Mutating a minibinder against sex-regulated protein janus-B

The target is sex-regulated protein janus-B, with this sequence: MEEKLKSIEPVSIDAGTFKYILVKVYDPDNEETIGKFIVRGLASAEYHGDIYEVTTPDIEKLGFECECVGGGRIKHDPDAKTIHVYGYSQGYGRADHFVTCRLLKEKYPDYVKIDFSNDGY

The starting design is an 89-residue minibinder: DNLTEAEIEEIVKNMNAADRARYEEIFGTIQMLERLLATPKFRDDPALKELHRDYQSMLKFYLRKMKRKIERLAARAAASGGPGALLLQ

Backbone model:
């Protein structure tokens, strides 16, 4: 299970401005010891739920469970090497954007600015 | 895969009290949103439409999660070797 968990990309986001979700991935038999958070953002998604629907099948096939723990928006400018995280999901609520930014900084260590606001939509 | 009404009924029947309370909260919220969205005042409200869509997604994945939980519990009971452990499902 831990090797399979490592195979799941921690961050998958597009360029531009788009909705995102923060998802807890966990082993249902070892929930307190086997799990991680992942970030998913899709420019094509009209709703936060649409991102969740496309995210879960491959993770569930590995034997993990998913829980969407909130969402928001990401403004990702790869040319400027900046990311801004903000907003919330109507149904899933505001993600912990601090956690999201920590994951983004791990994937994009060369970016000049990765920050968040708990404001906006 | 979409669950049938019969599959949903079987999942709900086998939920514990806490899991059923969560199911009823999600489902009740969807029913309330559908009543609001059926009225002219709210029919095109974008925040309510997004909330409804997110709750439909939430129910779908909650039921799939509960189905897998019930299957795991049945498998564990089968592995324990008692008369109930041999129940074919």
């Amino acid at each position: 299970m831990e090797e399979k968990l490592k195979s799941i990309e921690p961050v998958s986001i597009d360029a531009g401005t788009f909705k995102y979700i923060l998802v807890k991935v966990y082993d249902p038999d070892n929930e307190e010891t086997i799990g991680k958070f992942i970030v998913r953002g899709l420019a094509s998604a009209e709703y936060h739920g649409d991102i969740y629907e496309v995210t879960t099948p491959d993770i569930e096939k590995l034997g993990f469970e998913c829980e969407c723990v909130g969402g928001g928006r990401i403004k990702h400018d790869p040319d400027a090497k900046t990311i801004h995280v903000y907003g919330y999901s109507q149904g899933y609520g505001r993600a912990d954007h601090f956690v999201t930014c920590r994951l983004l900084k791990e994937k994009y260590p060369d970016y000049v600015k990765i920050d968040f606001s708990n404001d906006g939509y | 895969d979409n669950l049938t009404e019969a599959e949903i009924e079987e999942i709900v029947k086998n939920m514990n009290a806490a899991d059923r309370a969560r199911y009823e909260e999600i489902f009740g919220t969807i029913q309330m949103l559908e009543r609001l969205l059926a009225t002219p005042k709210f029919r095109d409200d974008p925040a309510l439409k997004e909330l409804h869509r997110d709750y439909q997604s939430m129910l779908k994945f909650y039921l799939r999660k509960m189905k897998r939980k019930i299957e795991r519990l049945a498998a564990r009971a089968a592995a324990s070797g008692g008369p109930g452990a041999l129940l074919l499902q």

Every structure and binding outcome here is a computed prediction, and none has been measured.

Problem. The starting design is our first running best. Arg64, on the binder's third helix, forms a salt bridge with target Glu60. Is Arg64→His something I'd regret ordering, binding-wise?

Solution. Not really; predicted binding is about the same. Histidine finds no lasting partner, which suggests that this salt bridge is dispensable. A tie leaves the running best as it is, so Arg64 stays.

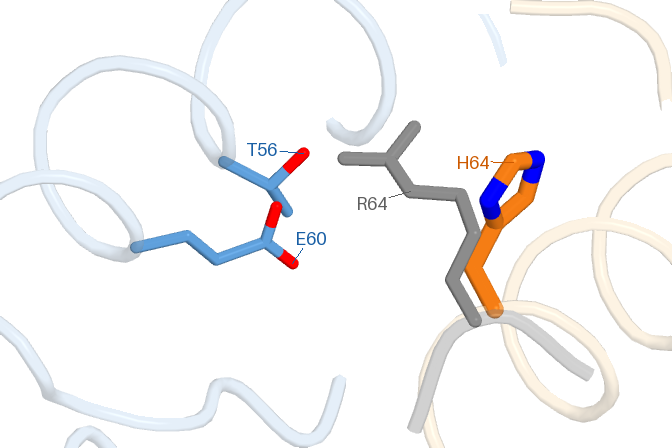
Arg64→His near target Thr56 and Glu60, with the old side chain gray, the new one orange and target residues blue. The close-ups each come from a single predicted structure, whose polar contacts are dashed; the description keeps to bonds found in a majority of the models.

Problem. On the same helix, binder Asp54 hydrogen-bonds to target Ser89 and the backbone of Gly49 and Gly91. It also rests against Gly91 and Tyr92, with its own backbone bonding to that tyrosine. What's the likely effect of Asp54→Asn?

Solution. Likely no real change in predicted binding. Asparagine bonds to the backbone of target Gly49 and Gln90 and still touches Tyr92. A small polar group seems to serve here even without a charge.

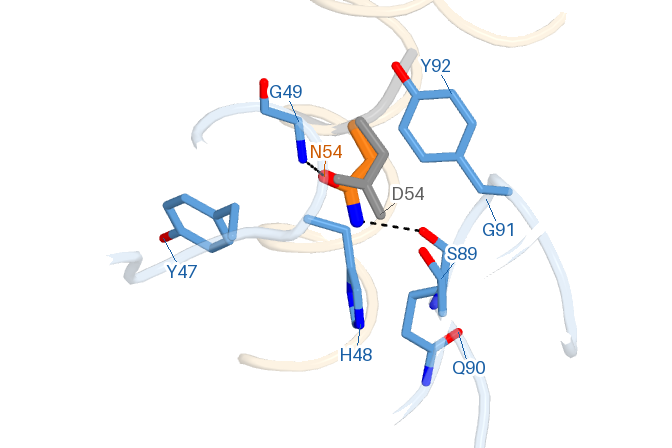
Asp54→Asn among target Gly49, Ser89, Gln90, Gly91 and Tyr92.

Problem. Return to binder Arg64 and its pairing with target Glu60. Is the Arg64→Asn variant worth pursuing?

Solution. Not for binding, which is predicted to stay level. Like histidine, asparagine makes no stable contact, so the long, charged side chain again appears optional.

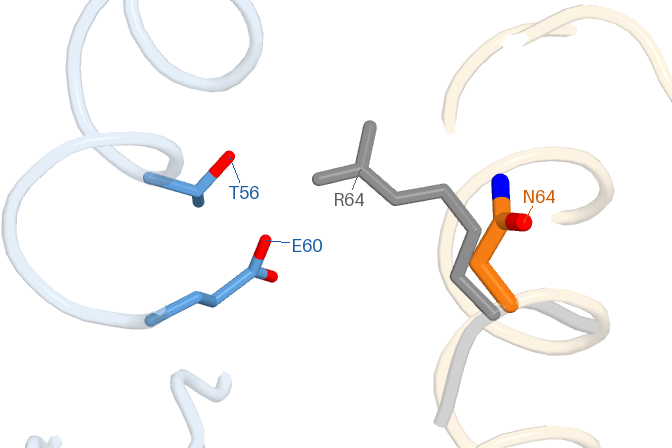
Arg64→Asn beside target Thr56 and Glu60.

Problem. Lys41 sits in a binder loop with no persistent target contact. In your opinion, does Lys41→Glu push affinity up or down?

Solution. Neither direction, the prediction says. Glutamate does not engage the target either, and the loop is probably too distant for the reversed charge to matter.

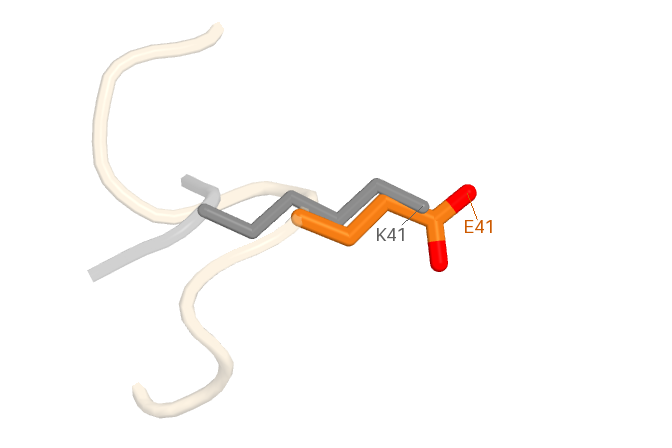
Lys41→Glu, with no target residue near enough to draw.

Problem. Binder Asp54 is hydrogen-bonded among target Gly49, Ser89, Gly91 and Tyr92. Would you classify Asp54→Phe as affinity-enhancing, affinity-reducing or neutral?

Solution. Affinity-reducing, as modelled, so we keep aspartate. The ring lies against target Gly91 and Tyr92, but the hydrogen bonds are gone. Binder Glu50 also loses its contacts with target Lys19, Gln90 and Tyr121. A bulky, nonpolar group apparently fails to satisfy this polar site and disturbs the neighbouring helical turn.

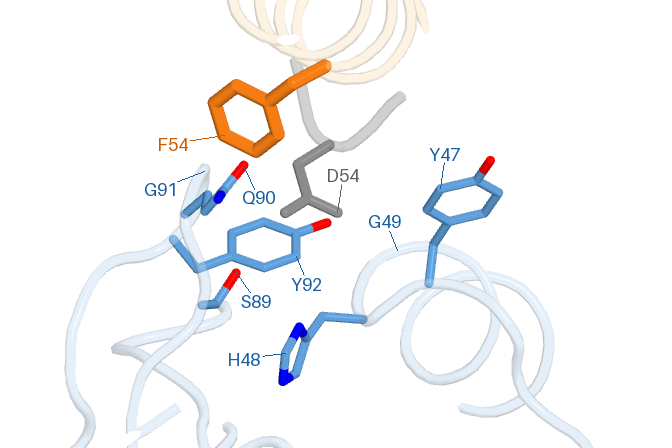
Asp54→Phe with target Gly49, Ser89, Gly91 and Tyr92.

Problem. Arg53, also on the binder's third helix, leans on target Tyr47 and forms a salt bridge with target Asp50. Is the Arg53→Lys variant predicted to be the better binder here?

Solution. Yes, predicted better, and it becomes the running best. Lysine keeps the Tyr47 contact without the salt bridge, while binder Arg64 switches from target Glu60 to Glu53. These contacts do not readily explain the gain.

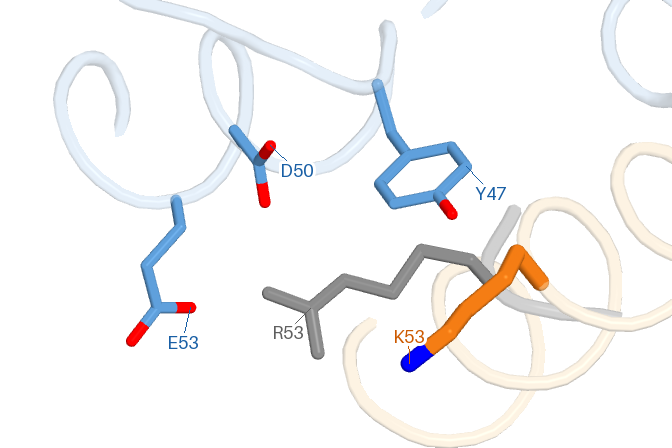
Arg53→Lys near target Tyr47, Asp50 and Glu53.

Problem. One turn along the helix, binder Ser57 hydrogen-bonds to target Tyr92. Would I regret ordering Ser57→Ala?

Solution. Probably; predicted binding gets worse, and serine stays. Alanine touches target Gly49 and Tyr52 but has no hydroxyl to offer Tyr92. Although binder Glu50 and Lys53 gain contacts, hydrogen bonds also vanish between binder Met58 and target Tyr92, and between binder Asp54 and target Gln90. In this design, the hydroxyl may help organize the surrounding polar network.

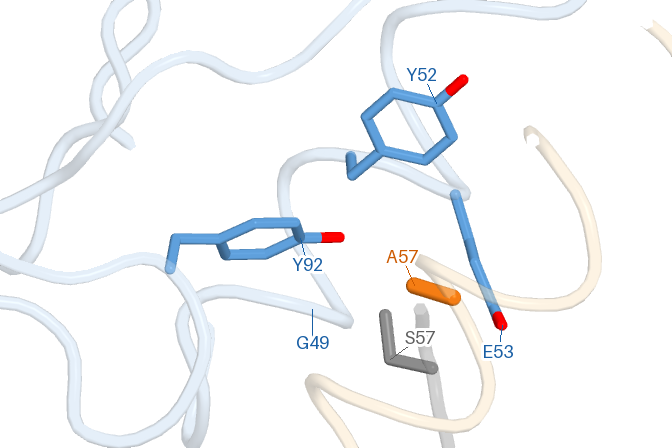
Ser57→Ala with target Gly49, Tyr52, Glu53 and Tyr92.

Problem. Farther along, binder Lys65 hydrogen-bonds to target Tyr26 and the backbone of Cys66. What's the likely effect of Lys65→Arg?

Solution. No real change in binding is expected. Arginine bonds to target Tyr52 instead and lies along Glu65 and Glu67. One set of contacts seems to compensate for the other, and we keep lysine.

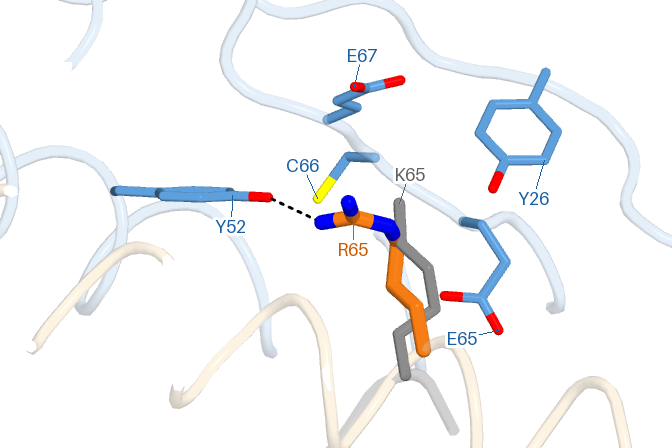
Lys65→Arg among target Tyr26, Tyr52, Glu65, Cys66 and Glu67.

Problem. Binder Phe61, midway along the third helix, presses against Tyr52 and Glu53 on a target helix. Is Phe61→Leu worth pursuing for binding?

Solution. Yes, it is predicted to bind better, and Leu61 joins Lys53 in the running best. Leucine touches the same residues while its neighbours adjust. Binder Asp54 trades its bond to target Gln90 for bonds to Gly49 and Tyr92. Binder Ser57 settles against Gly49 and gives up its Tyr92 bond, and binder Arg64 releases target Glu53. The smaller side chain may let the helices sit together more comfortably.

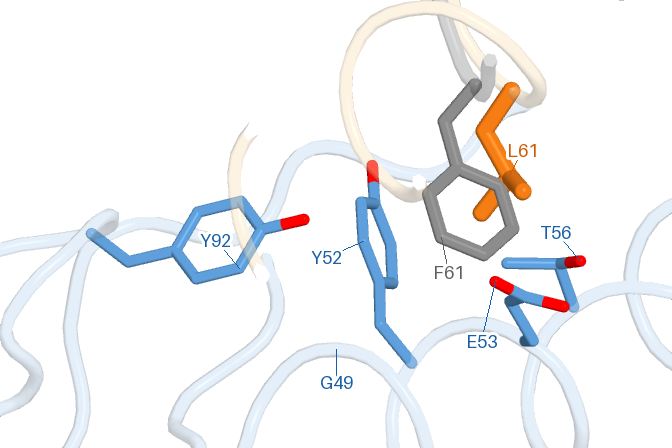
Phe61→Leu facing target Tyr52, Glu53 and Thr56.

Problem. With Leu61 in place, binder Lys53 still rests on target Tyr47. Do you think the reversal Lys53→Arg pushes affinity up or down?

Solution. Neither, it seems from the prediction, so lysine remains. Arginine keeps the tyrosine contact and adds salt bridges to target Asp50 and Glu53, with no evident benefit. Lysine's earlier advantage may depend on the surrounding sequence.

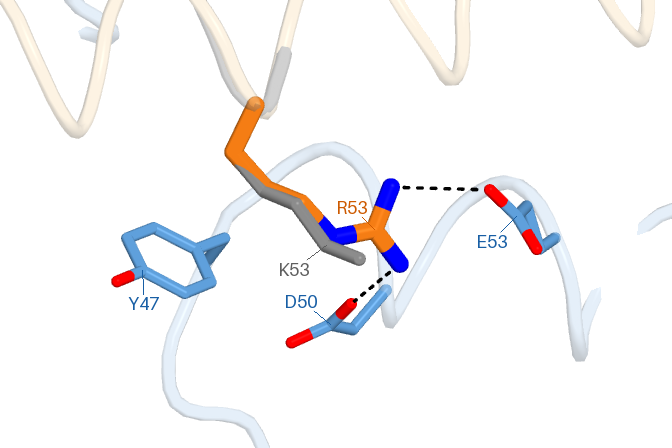
Lys53→Arg beside target Tyr47, Asp50 and Glu53.

Problem. This round combines Asp54→Leu and Lys60→Gly. The aspartate bonds to target Gly49, Ser89, Gly91 and Tyr92, and the lysine forms a salt bridge with target Glu53. Is the pair affinity-enhancing, affinity-reducing or neutral?

Solution. Strongly affinity-reducing in the prediction, and we discard it. The binder cannot be placed reliably on the target, so there are no new contacts to read. Leucine's side chain cannot hydrogen-bond, while glycine removes a charge and tends to loosen helices. Either or both could be responsible.

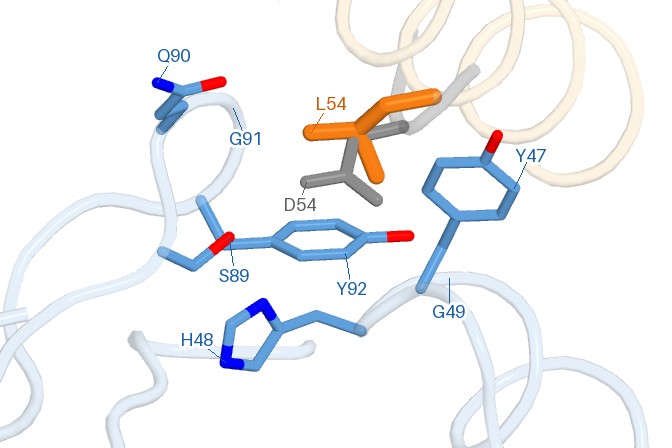
Asp54→Leu with target Gly49, Ser89, Gly91 and Tyr92.

Problem. Glu10, on the binder's first helix, has no regular partner on the target. Is Glu10→Asn predicted to give the better binder?

Solution. No, predicted comparable. Asparagine is also away from the interface, which probably accounts for the tie. Binder Lys65 picks up a salt bridge with target Glu67, but the running best stands.

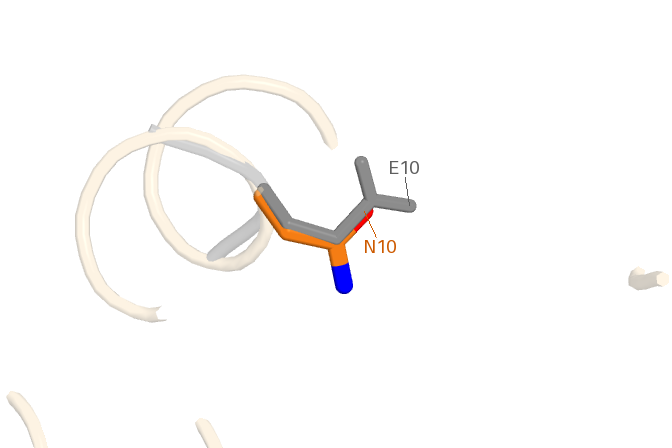
Glu10→Asn, with no target residue close enough to show.

Problem. Binder Lys49 lies early in the third helix and makes no sustained contact with the target. Is Lys49→Tyr an order I'd regret?

Solution. Not really; computed binding is essentially unchanged. The new ring meets target Tyr47, but a contact at the rim may bury too little surface to help. We leave it behind.

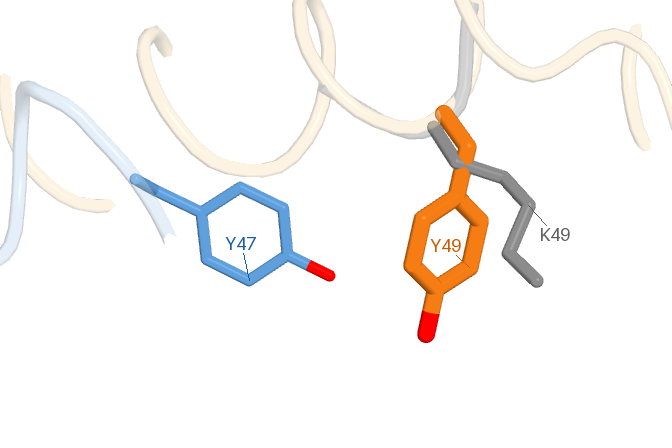
Lys49→Tyr next to target Tyr47.

Problem. Binder Asp54 holds its network around target Gly49, Ser89, Gly91 and Tyr92. Binder Ser57 now touches target Gly49 and Glu53, hydrogen-bonding to the latter. What's the likely effect of Asp54→Asn together with Ser57→Ala?

Solution. Likely no real change in modelled binding, so neither is kept. Asparagine bonds to the backbone of target His48, Gly49 and Gln90 and retains the Tyr92 contacts, while alanine still touches Gly49 and Glu53. Alanine may be tolerated this time because serine no longer bonds to Tyr92 in the running best, or because asparagine compensates.

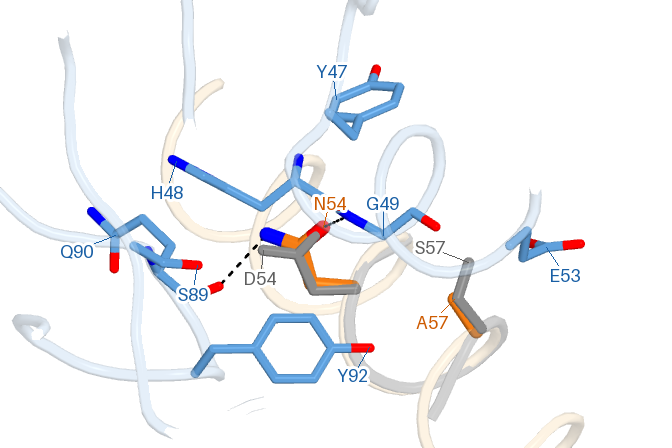
Asp54→Asn and Ser57→Ala with target His48, Gly49, Glu53, Gln90 and Tyr92.

Problem. Consider binder Asp54 again, with its bonds to target Gly49, Ser89, Gly91 and Tyr92. Is Asp54→Phe worth pursuing in the design that carries Leu61?

Solution. No, it is predicted to bind far worse. The ring again meets Gly91 and Tyr92 without hydrogen bonds. Binder Glu50, Tyr55 and Ser57 lose their respective contacts with target Lys19, Gly91 and Gly49, and new salt bridges from binder Lys53 do not rescue the design. The site again seems to need something compact and polar.

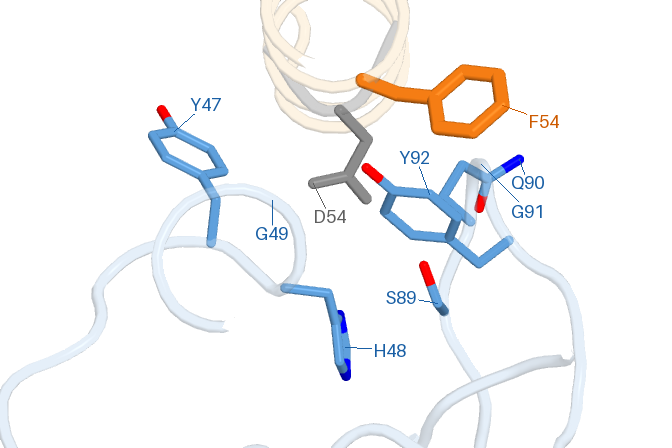
Asp54→Phe among target Gly49, Ser89, Gln90, Gly91 and Tyr92.

Problem. Binder Glu50 forms a salt bridge with target Lys19, hydrogen-bonds to Tyr121 and touches Tyr47 and Gln90. Binder Leu61 sits against target Tyr52 and Glu53. Would you say Glu50→Val with Leu61→Trp pushes affinity up or down?

Solution. Down, by a large predicted margin, and the pair is dropped. Valine keeps the packing but loses the polar bonds. Tryptophan bonds to target Tyr52 and the Cys66 backbone and reaches Glu67, while binder Lys65 loses its own Cys66 bond. Both the missing charge and the added bulk are plausible causes, and this round cannot separate them.

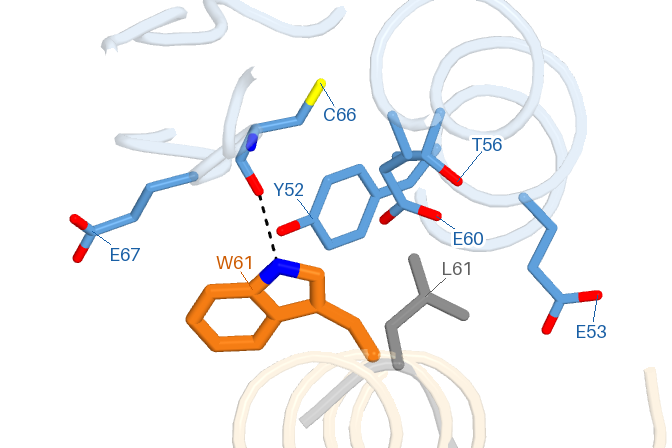
Leu61→Trp near target Tyr52, Glu53, Cys66 and Glu67.

Problem. Binder Leu51 lies against Gln90 in a target loop, and binder Leu61 against target Tyr52 and Glu53. How would you classify Leu51→Thr with Leu61→Val: affinity-enhancing, affinity-reducing or neutral?

Solution. Affinity-enhancing, by prediction, and both enter the running best. Threonine only grazes target Gln90 and Gly91, while valine nestles against Tyr52 and Thr56. Binder Ser57 gains a bond to the target's Gly49 backbone, and binder Arg64 engages target Thr56 and Glu60. Smaller side chains may allow a closer fit, though neither mutation can take the credit alone.

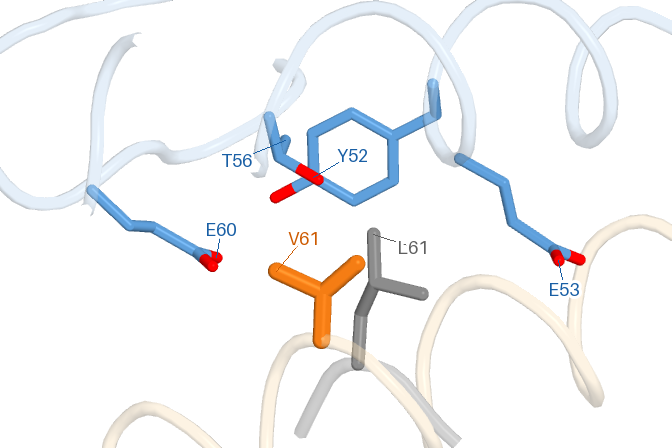
Leu61→Val facing target Tyr52, Glu53, Thr56 and Glu60.

Problem. Binder Val61 contacts target Tyr52 and Thr56. Toward the end of the helix, binder Arg72 rests on target Pro28 and forms a salt bridge with Glu65. Is the variant with Val61→Phe and Arg72→Phe predicted to be the better binder?

Solution. No, predicted far worse, so neither is adopted. Phe61 touches target Tyr52, Cys66 and Glu67, and binder Lys65 loses its bonds to the latter two. Phe72 meets only target Asp29. Crowding at position 61 and a lost positive charge beside an acidic patch may both contribute.

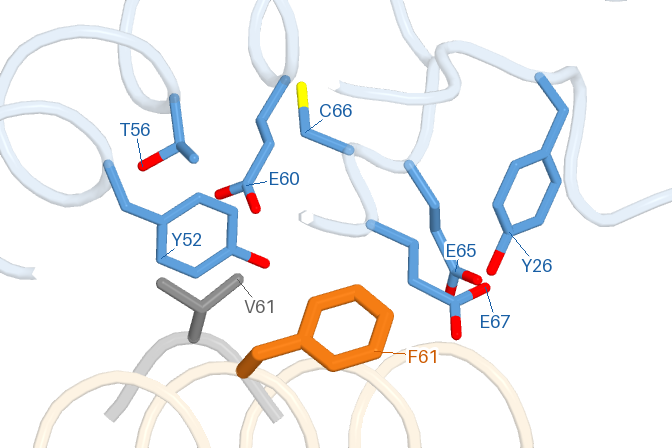
Val61→Phe with target Tyr52, Thr56, Cys66 and Glu67.

Problem. Binder Ala47, near the start of the third helix, just brushes target Gln90. Would I regret ordering Ala47→Pro?

Solution. Not really; predicted binding holds steady, and alanine stays. Proline makes the same faint contact and is probably tolerated because the first turn of a helix can accommodate its ring.

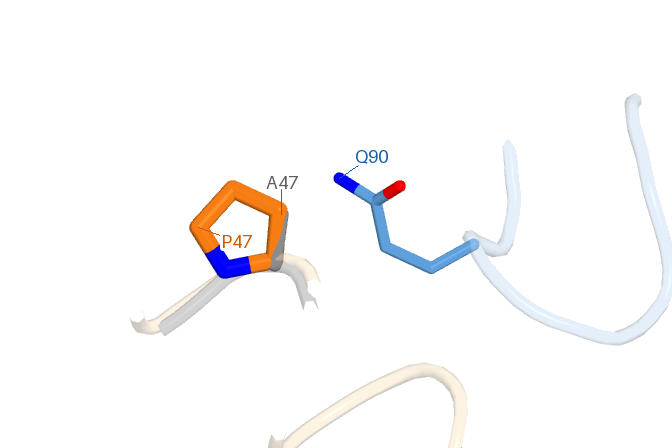
Ala47→Pro beside target Gln90.

The best design overall carries Leu51→Thr, Arg53→Lys and Phe61→Val, and is predicted to bind far better than the start. Its sequence is: DNLTEAEIEEIVKNMNAADRARYEEIFGTIQMLERLLATPKFRDDPALKETHKDYQSMLKVYLRKMKRKIERLAARAAASGGPGALLLQ

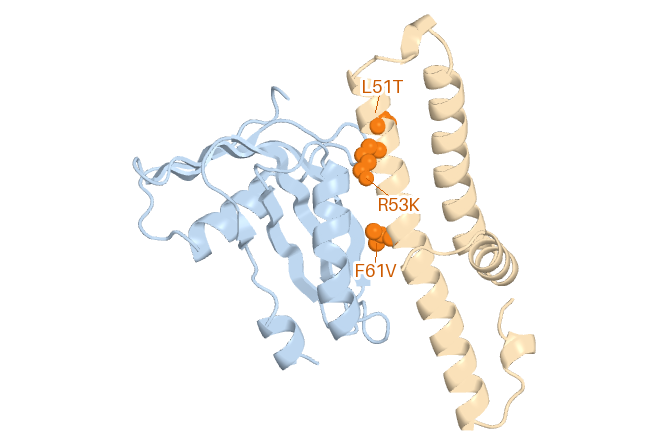
The whole final complex, with the target pale blue, the binder pale orange and side chains that differ from the start as orange spheres.

So what does janus-B want from a binder? The predictions favor an interface carried by the third helix, with a compact, hydrogen-bonding residue at position 54 among target Gly49 and the Ser89 to Tyr92 loop. Aspartate and asparagine both serve. In the confidently modelled final complex, binder Tyr55 and Met58 flank this site, and Glu50 reaches target Lys19 and Tyr121. Serine is the safer choice at binder position 57, and lysine matches or beats arginine at 53.

At binder position 61, the predictions favor a modest aliphatic side chain against target Tyr52: leucine beats phenylalanine, and valine does better still when paired with Thr51. Binder Lys60, Arg64, Lys65, Arg68, Arg72 and Arg76 supply positive charges opposite target Glu53, Glu60, Glu65, Glu67 and Asp29, although Arg64 is replaceable in the starting design and extra salt bridges need not help.

The clearest thing to avoid is a bulky, nonpolar residue at binder position 54. Large aromatics at 61 also look unfavorable, as does removing the charge at 50, 60 or 72, though the evidence on those charges comes only from paired mutations.